A phenylalanine on a helix of the target sits in the middle of this site, a broad nonpolar ring among arginines and lysines. The target is a replication protein A C-terminal domain-containing protein from Desulfobacterales, possibly just one domain of it, and the binder is a nanobody.

Target sequence: MARKATQISMDAAFKQILKDQGFLTKKDLDKLNAKIDRLEKAVKKAATAKAAATAQKRAVKGTGLRRTSATSTVLEAVQRSKKGVTFAALQKKTGFEEKKLRNIIFRLHKLGQLERVGRGVYVAVK

Starting nanobody: DVQLQASGGGSVQAGGSLRLSCVASQNIDDDPFGGWYRQVPGSQRERVALIYGDNIDYAGSVEGRFTISRDNAKNSIYLQMNNLKPEDSAVYYCRATYDGIYWGQGTQVTVSS

In silico complex, binder last:
């Protein structure tokens, strides 16, 4: 499952670097736009290839839940709330044990995807 | 409301040690995110260490040399810095979340060759 925040962050970071240089021509913009188009096509092509490779690995492995899946579950739960989500609400929604949920919250915070904004209240970082 | 006071910076020779302290003005949380960040002029502030309950994380460049700890009785977060290198020279900031997000003022760490 692709991470939307990562793609947006890289694009925004790249554009900010160009502005910080204070140097941008129409020719440079056209080149950049063409590269972005090529990358978009390559990503779509790679996603199709990844799906096929994933199907092959799935046939060999046949295992239960992955830790990436648990992390995504928590992030999505936090993203659905505008005002933030309490630890207790996350436990109730996910069914995760306290230690596991704390580890996931910490991981999301390290990745810059989650922030604590009050007493036991967590929000997704945009 | 909550204030963080950072201290313990100074000048040392490479290989030396320093201990940074960050004291909060009140105890309002059982499980805050705590952390230390550093900044060299002209660069972005870099995360050095994080603590959240039993979870601790370090930047790769300081792992094995720096130790973050917390003393809830003193409302303090510490950074023990051992085997210091010239590239560790920076202004160090503590950050914590209590009933909001708070930053301490910087404390200068300077490591000479």
């Amino acid at each position: 499952m692709a991470r939307k925040a990562t793609q947006i962050s890289m694009d925004a970071a790249f554009k900010q670097i160009l502005k910080d240089q204070g140097f941008l021509t129409k020719k440079d913009l056209d080149k950049l736009n063409a590269k972005i188009d090529r990358l978009e096509k390559a990503v779509k092509k790679a996603a199709t290839a990844k799906a096929a490779a994933t199907a092959q690995k799935r046939a060999v492995k046949g295992t239960g839940l992955r830790r990436t899946s648990a992390t995504s579950t928590v992030l999505e739960a936090v993203q659905r709330s505008k005002k933030g989500v309490t630890f207790a609400a996350l436990q109730k929604k996910t069914g995760f044990e306290e230690k596991k949920l704390r580890n996931i919250i910490f991981r999301l915070h390290k990745l810059g995807q989650l922030e604590r904004v009050g007493r036991g209240v967590y929000v997704a970082v945009k | 409301d909550v204030q963080l006071q950072a201290s313990g910076g100074g000048s040392v020779q490479a290989g030396g040690s320093l201990r940074l302290s960050c004291v909060a003005s009140q105890n309002i949380d059982d499980d805050p995110f705590g952390g230390w960040y550093r900044q060299v002029p002209g660069s972005q502030r870099e995360r050095v260490a994080l603590i959240y309950g039993d979870n601790i994380d370090y930047a790769g460049s300081v792992e094995g040399r720096f130790t973050i700890s917390r003393d809830n009785a003193k409302n303090s977060i510490y950074l023990q810095m051992n085997n210091l290198k010239p590239e560790d020279s920076a202004v160090y900031y503590c950050r914590a979340t209590y009933d909001g997000i708070y930053w301490g003022q910087g404390t200068q760490v300077t490591v000479s060759s």

Residues are numbered sequentially along each chain, without an antibody numbering scheme. All structures here are modeled, so every effect on binding is a prediction and not a measurement.

That phenylalanine is the target's F106, and at the start the binder's CDR2 gathers around it. CDR1 reaches both the helix and a neighboring target strand carrying E115 and R116, and CDR3 meets that strand too. Each design makes one substitution in the template, meaning the best binder so far.

The first design makes P32V in CDR1, where the proline only grazes the target's R116. It is predicted to bind worse, so the proline stays. The model cannot place this binder reliably, and the loss of so faint a contact does not explain the result.

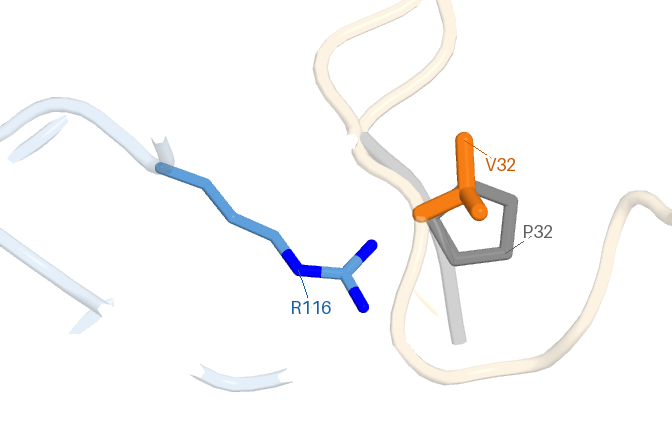
P32V beside the target's R116, with the old side chain gray, the new one orange and target residues blue. Only one of the repeated predictions is pictured each time, with dashes for its possible hydrogen bonds; only those that persist from model to model count as bonds in the text.

T97S alters a CDR3 threonine that rests against the target's R116 and makes a backbone hydrogen bond with it. The substitution is predicted to boost binding and enters the template. Serine hydrogen-bonds to the target's E115 instead. The binder's F33 trades contact with the target's F106 for E115, and its L50 reaches the target's K110. Dropping threonine's methyl group may let the hydroxyl settle closer to the glutamate.

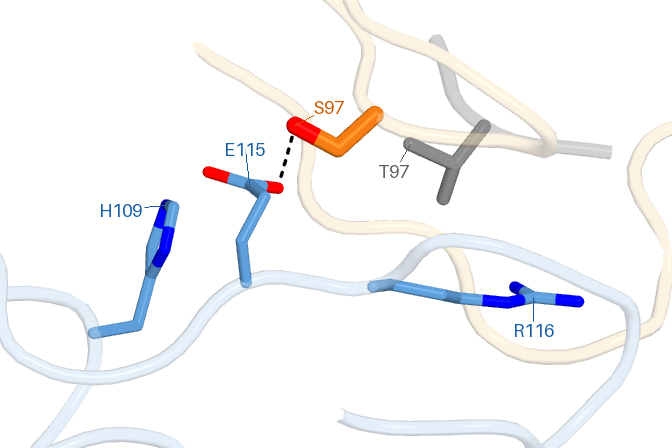
T97S with the target's H109, E115 and R116.

Further along CDR3, D99I replaces an aspartate that brushes the target's V117 and G118. Predicted binding is essentially unchanged, and the template keeps D99. Isoleucine does lean on the target's R119, but that contact apparently brings no net benefit.

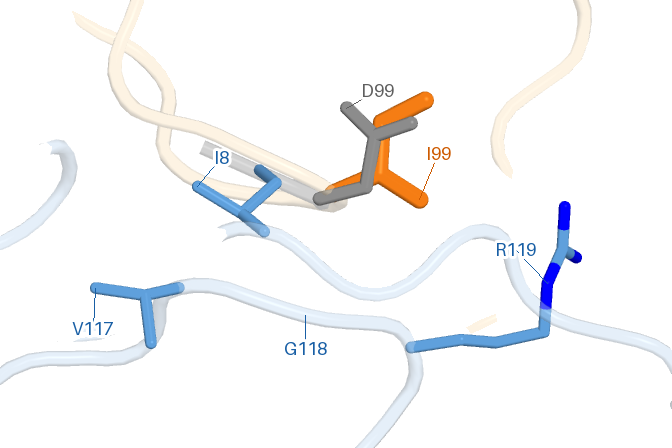
D99I near the target's V117, G118 and R119, with the old binder overlaid on the new pose.

I101K puts lysine in place of a CDR3 isoleucine that lies against the target's E115. The predicted loss is large, and no dependable binding arrangement emerges. Although lysine could in principle pair with glutamate, the position may depend more on compact nonpolar packing, and the binder's R95 already offers E115 a positive partner.

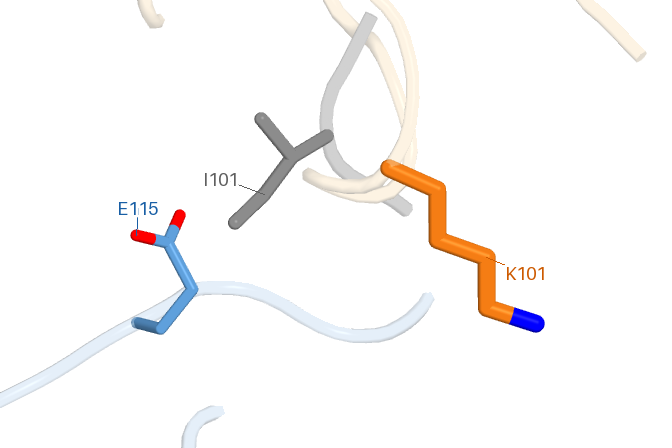
I101K beside the target's E115, overlaid on the template's pose.

In CDR2, L50T shortens a leucine that touches the target's F106 and K110. This design comes out far behind in the prediction, with its position on the target uncertain. Threonine is probably too short and polar to cover both the aromatic ring and the lysine's hydrocarbon stem.

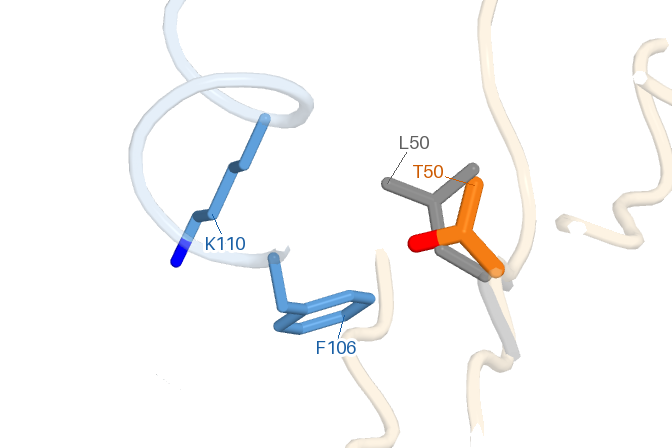
L50T with the target's F106 and K110.

D99Y returns to the binder aspartate that skims the target's V117 and G118. Tyrosine is predicted to diminish binding and is not kept. Its ring makes only the same marginal contacts, so it seems to add bulk without finding a surface to cover.

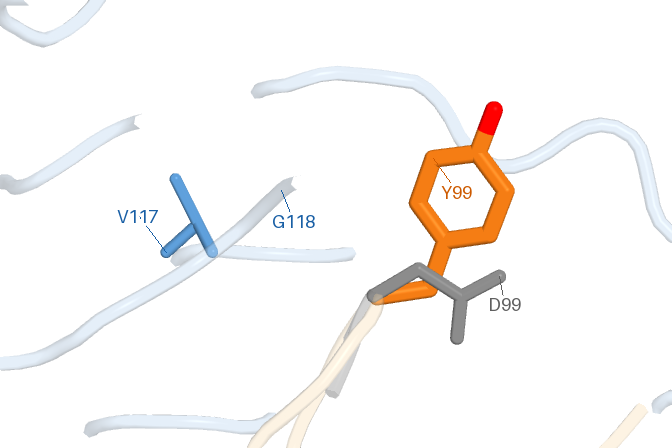
D99Y near the target's V117 and G118, with the old binder overlaid on the new pose.

F33Y adds a hydroxyl to the CDR1 ring nestled among the target's I105, H109, L114, E115, R116 and Y122. The design is predicted to bind much worse. No trustworthy complex is available to inspect, but such close surroundings plausibly leave the hydroxyl neither room nor a hydrogen-bond partner to replace water.

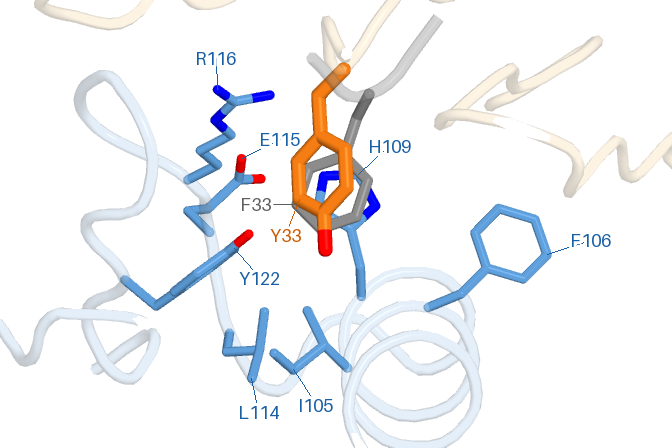
F33Y among the target's I105, F106, H109, L114, E115, R116 and Y122.

N55T changes a CDR2 asparagine that hydrogen-bonds to the target's N103 and lies against both N103 and F106. A large predicted loss follows, and the binder's placement becomes unclear. Threonine is also polar, but it branches near the backbone and probably cannot reach as far as the amide does.

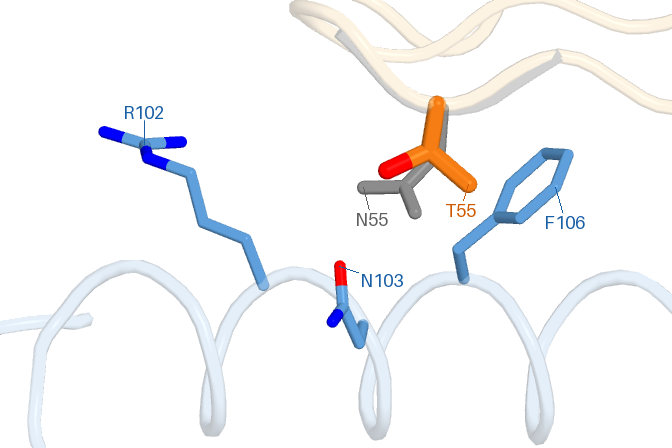
N55T with the target's R102, N103 and F106, overlaid on the template's pose.

Y52I replaces the CDR2 tyrosine that spans the target's R102, I105, F106 and Y122 and hydrogen-bonds to Y122. It is predicted to diminish binding sharply, and the model settles on no convincing complex. Isoleucine has neither a flat ring nor a polar tip, which suggests that nonpolar character alone is insufficient here.

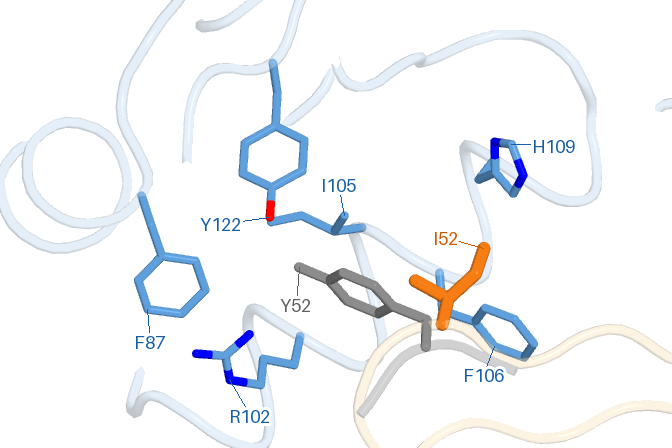
Y52I near the target's R102, I105, F106 and Y122, overlaid on the template's pose.

D57I removes a CDR2 aspartate that contacts the target's F106 and K110 and forms a salt bridge with the lysine. In the prediction it falls far behind the template, without a reliable docking position. Isoleucine might suit the nearby ring, but it cannot pair with a positive charge, and that is the likely cost.

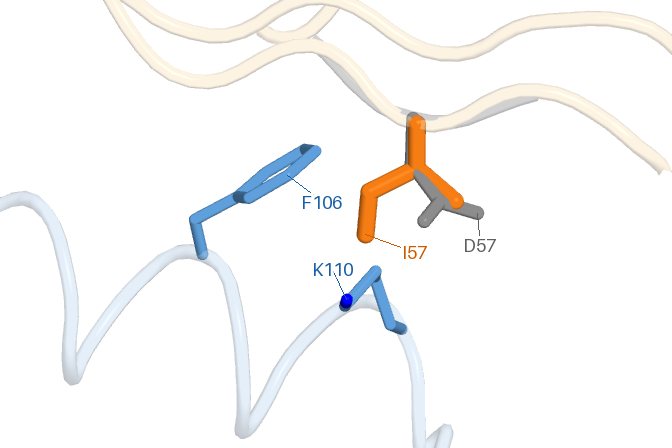
D57I beside the target's F106 and K110, overlaid on the template's pose.

Y52R revisits the binder tyrosine that lies across the target's R102, I105 and F106 and bonds to Y122. This design is predicted to bind worse, so tyrosine remains. Arginine keeps the hydrogen bond and the packing with F106 and Y122, but brings its positive charge close to the target's R102 and R116. The binder's F33 also loses the target's L114, E115 and Y122 while regaining F106. Charge repulsion and disturbed packing probably outweigh what is preserved.

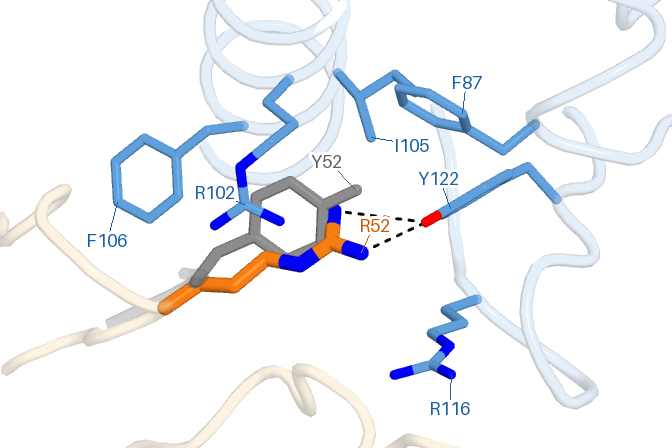
Y52R among the target's R102, I105, F106, R116 and Y122.

With I101Y, an aromatic ring replaces the binder isoleucine next to the target's E115. The result is a large predicted loss, and the complex is poorly defined. Since lysine and tyrosine both fare badly, this spot may have little tolerance for longer side chains with polar ends.

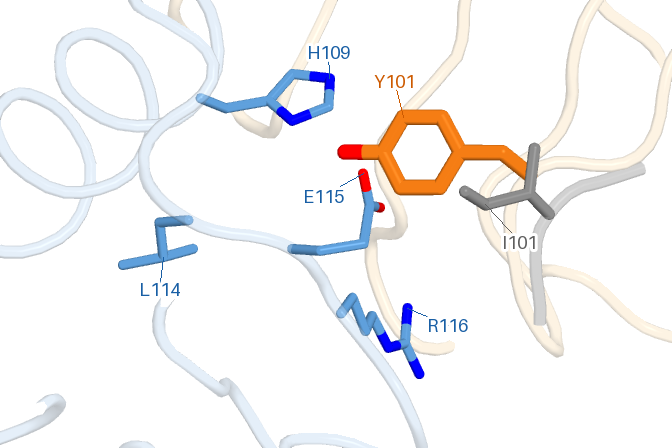
I101Y near the target's H109, L114, E115 and R116, overlaid on the template's pose.

D31I changes a CDR1 aspartate that has a salt bridge with the target's R102 and a backbone hydrogen bond with R116. The design is predicted to bind far worse and cannot be positioned with confidence. A branched nonpolar side chain is presumably a poor neighbor for these arginines, and it may also reshape the loop.

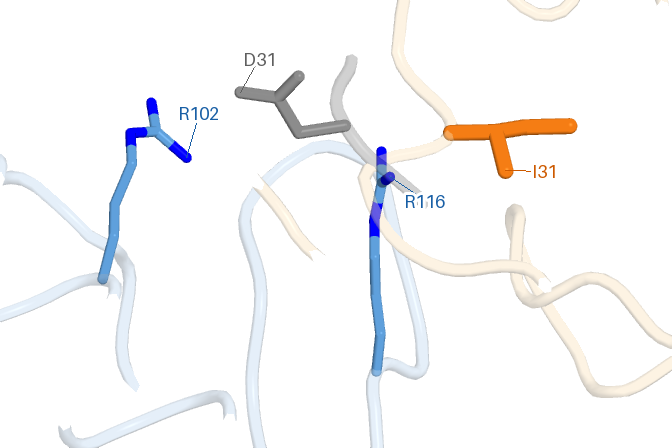
D31I with the target's R102 and R116, overlaid on the template's pose.

S97D swaps in aspartate for the binder serine that hydrogen-bonds to the target's E115. It comes out far behind in the prediction, leaving no credible geometry to examine. The likely reason is that a hydrogen-bond donor has become a negative charge facing another negative charge. The template still differs from the start only by T97S.

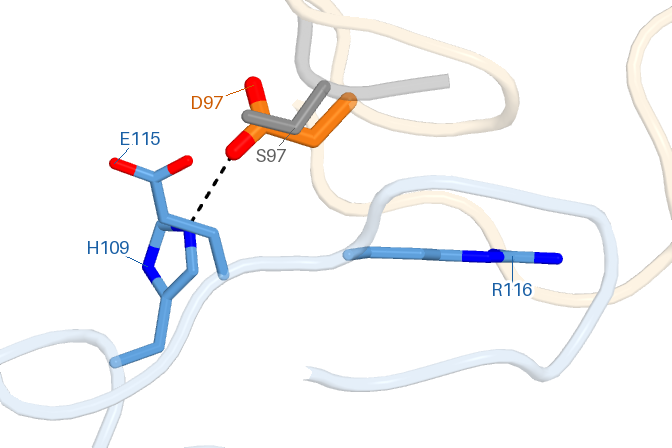
S97D with the target's H109, E115 and R116.

G53F places a ring on a CDR2 glycine that has no consistent contact with the target. This brings a predicted gain, and the design becomes the template. F53 lies against the target's R102, the binder's D54 forms a salt bridge with the target's K99, and its S97 gains a backbone hydrogen bond with R116. Meanwhile the binder's D31 gives up its links to R102 and R116. An aromatic face suits arginine's long stem and flat end, and the new contacts together appear to outweigh those lost.

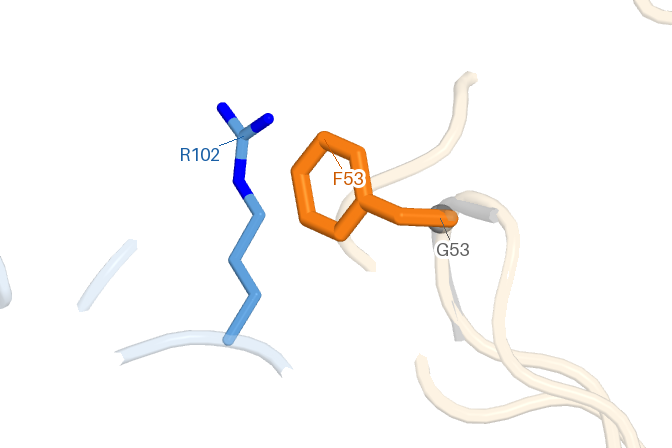
G53F beside the target's R102.

D99R reverses the charge of the CDR3 aspartate, which now lightly touches the target's R116, V117 and G118. It is predicted to diminish binding greatly and is set aside. Arginine lands near the target's R119, the binder shifts, and its S97 and Y98 lose their backbone hydrogen bonds with R116. Repulsion at the edge of the site may be dislodging CDR3 from the strand.

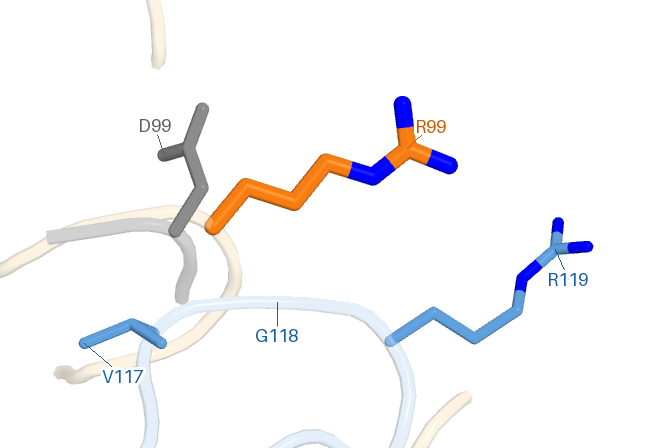
D99R near the target's V117, G118 and R119, with the old binder overlaid on the new pose.

S97T restores the original threonine where the binder's serine bonds to the target's E115 and, through the backbone, to R116. The predicted loss is large, so serine stays. Threonine rests on R116 with neither bond, and the binder moves. Its D29 and D31 gain links to R116, but its F33 exchanges the target's L114, E115 and Y122 for F106. The extra methyl group seems to affect how CDR1 seats as well as CDR3.

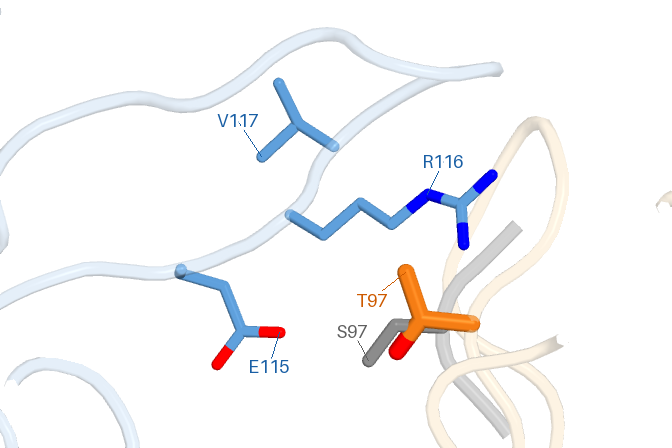
S97T with the target's E115, R116 and V117, with the old binder overlaid on the new pose.

P32V is now made in the template carrying S97 and F53, where the proline still only grazes the target's R116. The design comes out ahead in the prediction, and valine is kept. It too hardly touches R116. The binder's D31 regains a backbone hydrogen bond with R116 as S97 loses one, and its Y52 gains packing against the target's Y122. The effect is probably indirect: removing proline's ring may let CDR1 adjust in a way that suits this template, although the same substitution gives a predicted loss in the starting binder.

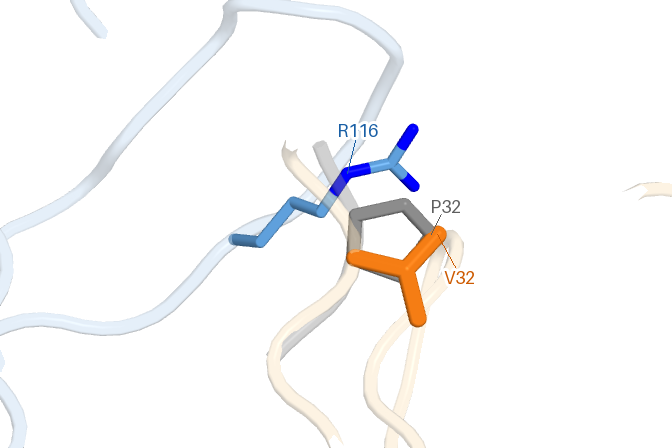
P32V beside the target's R116, with the old binder overlaid on the new pose.

The best design overall combines P32V, G53F and T97S. It is predicted to bind far better than the starting nanobody, and its interface is modeled with confidence.

Final nanobody: DVQLQASGGGSVQAGGSLRLSCVASQNIDDDVFGGWYRQVPGSQRERVALIYFDNIDYAGSVEGRFTISRDNAKNSIYLQMNNLKPEDSAVYYCRASYDGIYWGQGTQVTVSS

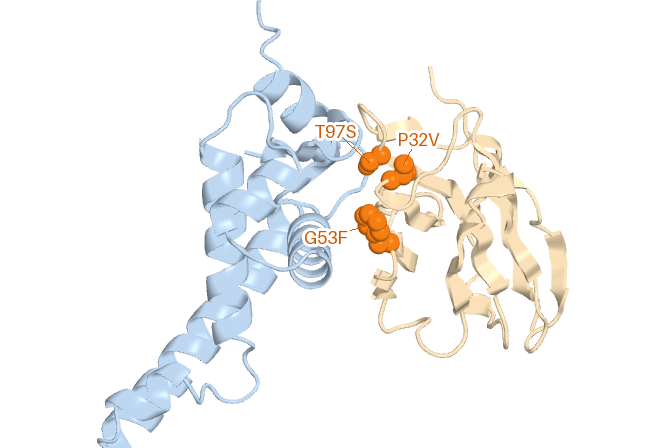
The whole final complex, with the target pale blue, the binder pale orange and side chains that differ from the start as orange spheres.

Against this target, the predictions favor an aromatic and nonpolar core. The binder's F33 supplies a plain ring among the target's I105, H109, L114, R116 and Y122. Its Y52 covers the helix and hydrogen-bonds to Y122, its L50 spans F106 and K110, and its F53 adds a ring against R102.

Around that core, they favor polar groups matched to their partners. The binder's aspartates D29, D31, D54 and D57 pair with the target's R119, R116, K99 and K110, respectively. The binder's N55 hydrogen-bonds to N103, and its framework R47 to the backbone of K110. The target's acidic E115 takes a salt bridge from R95, a hydrogen bond from the small S97 and packing from I101, while the binder's Y98 makes a backbone hydrogen bond with R116.

The predictions disfavor arginine at binder positions 52 and 99, near the target's own arginines, and an acid or an extra methyl at 97. They also disfavor tyrosine at 33 or 99, lysine or tyrosine at 101, threonine at 50 or 55, and isoleucine at 31, 52 or 57. Valine at 32 is favored only in the template that already has S97 and F53, so a substitution is best judged in the binder that will carry it.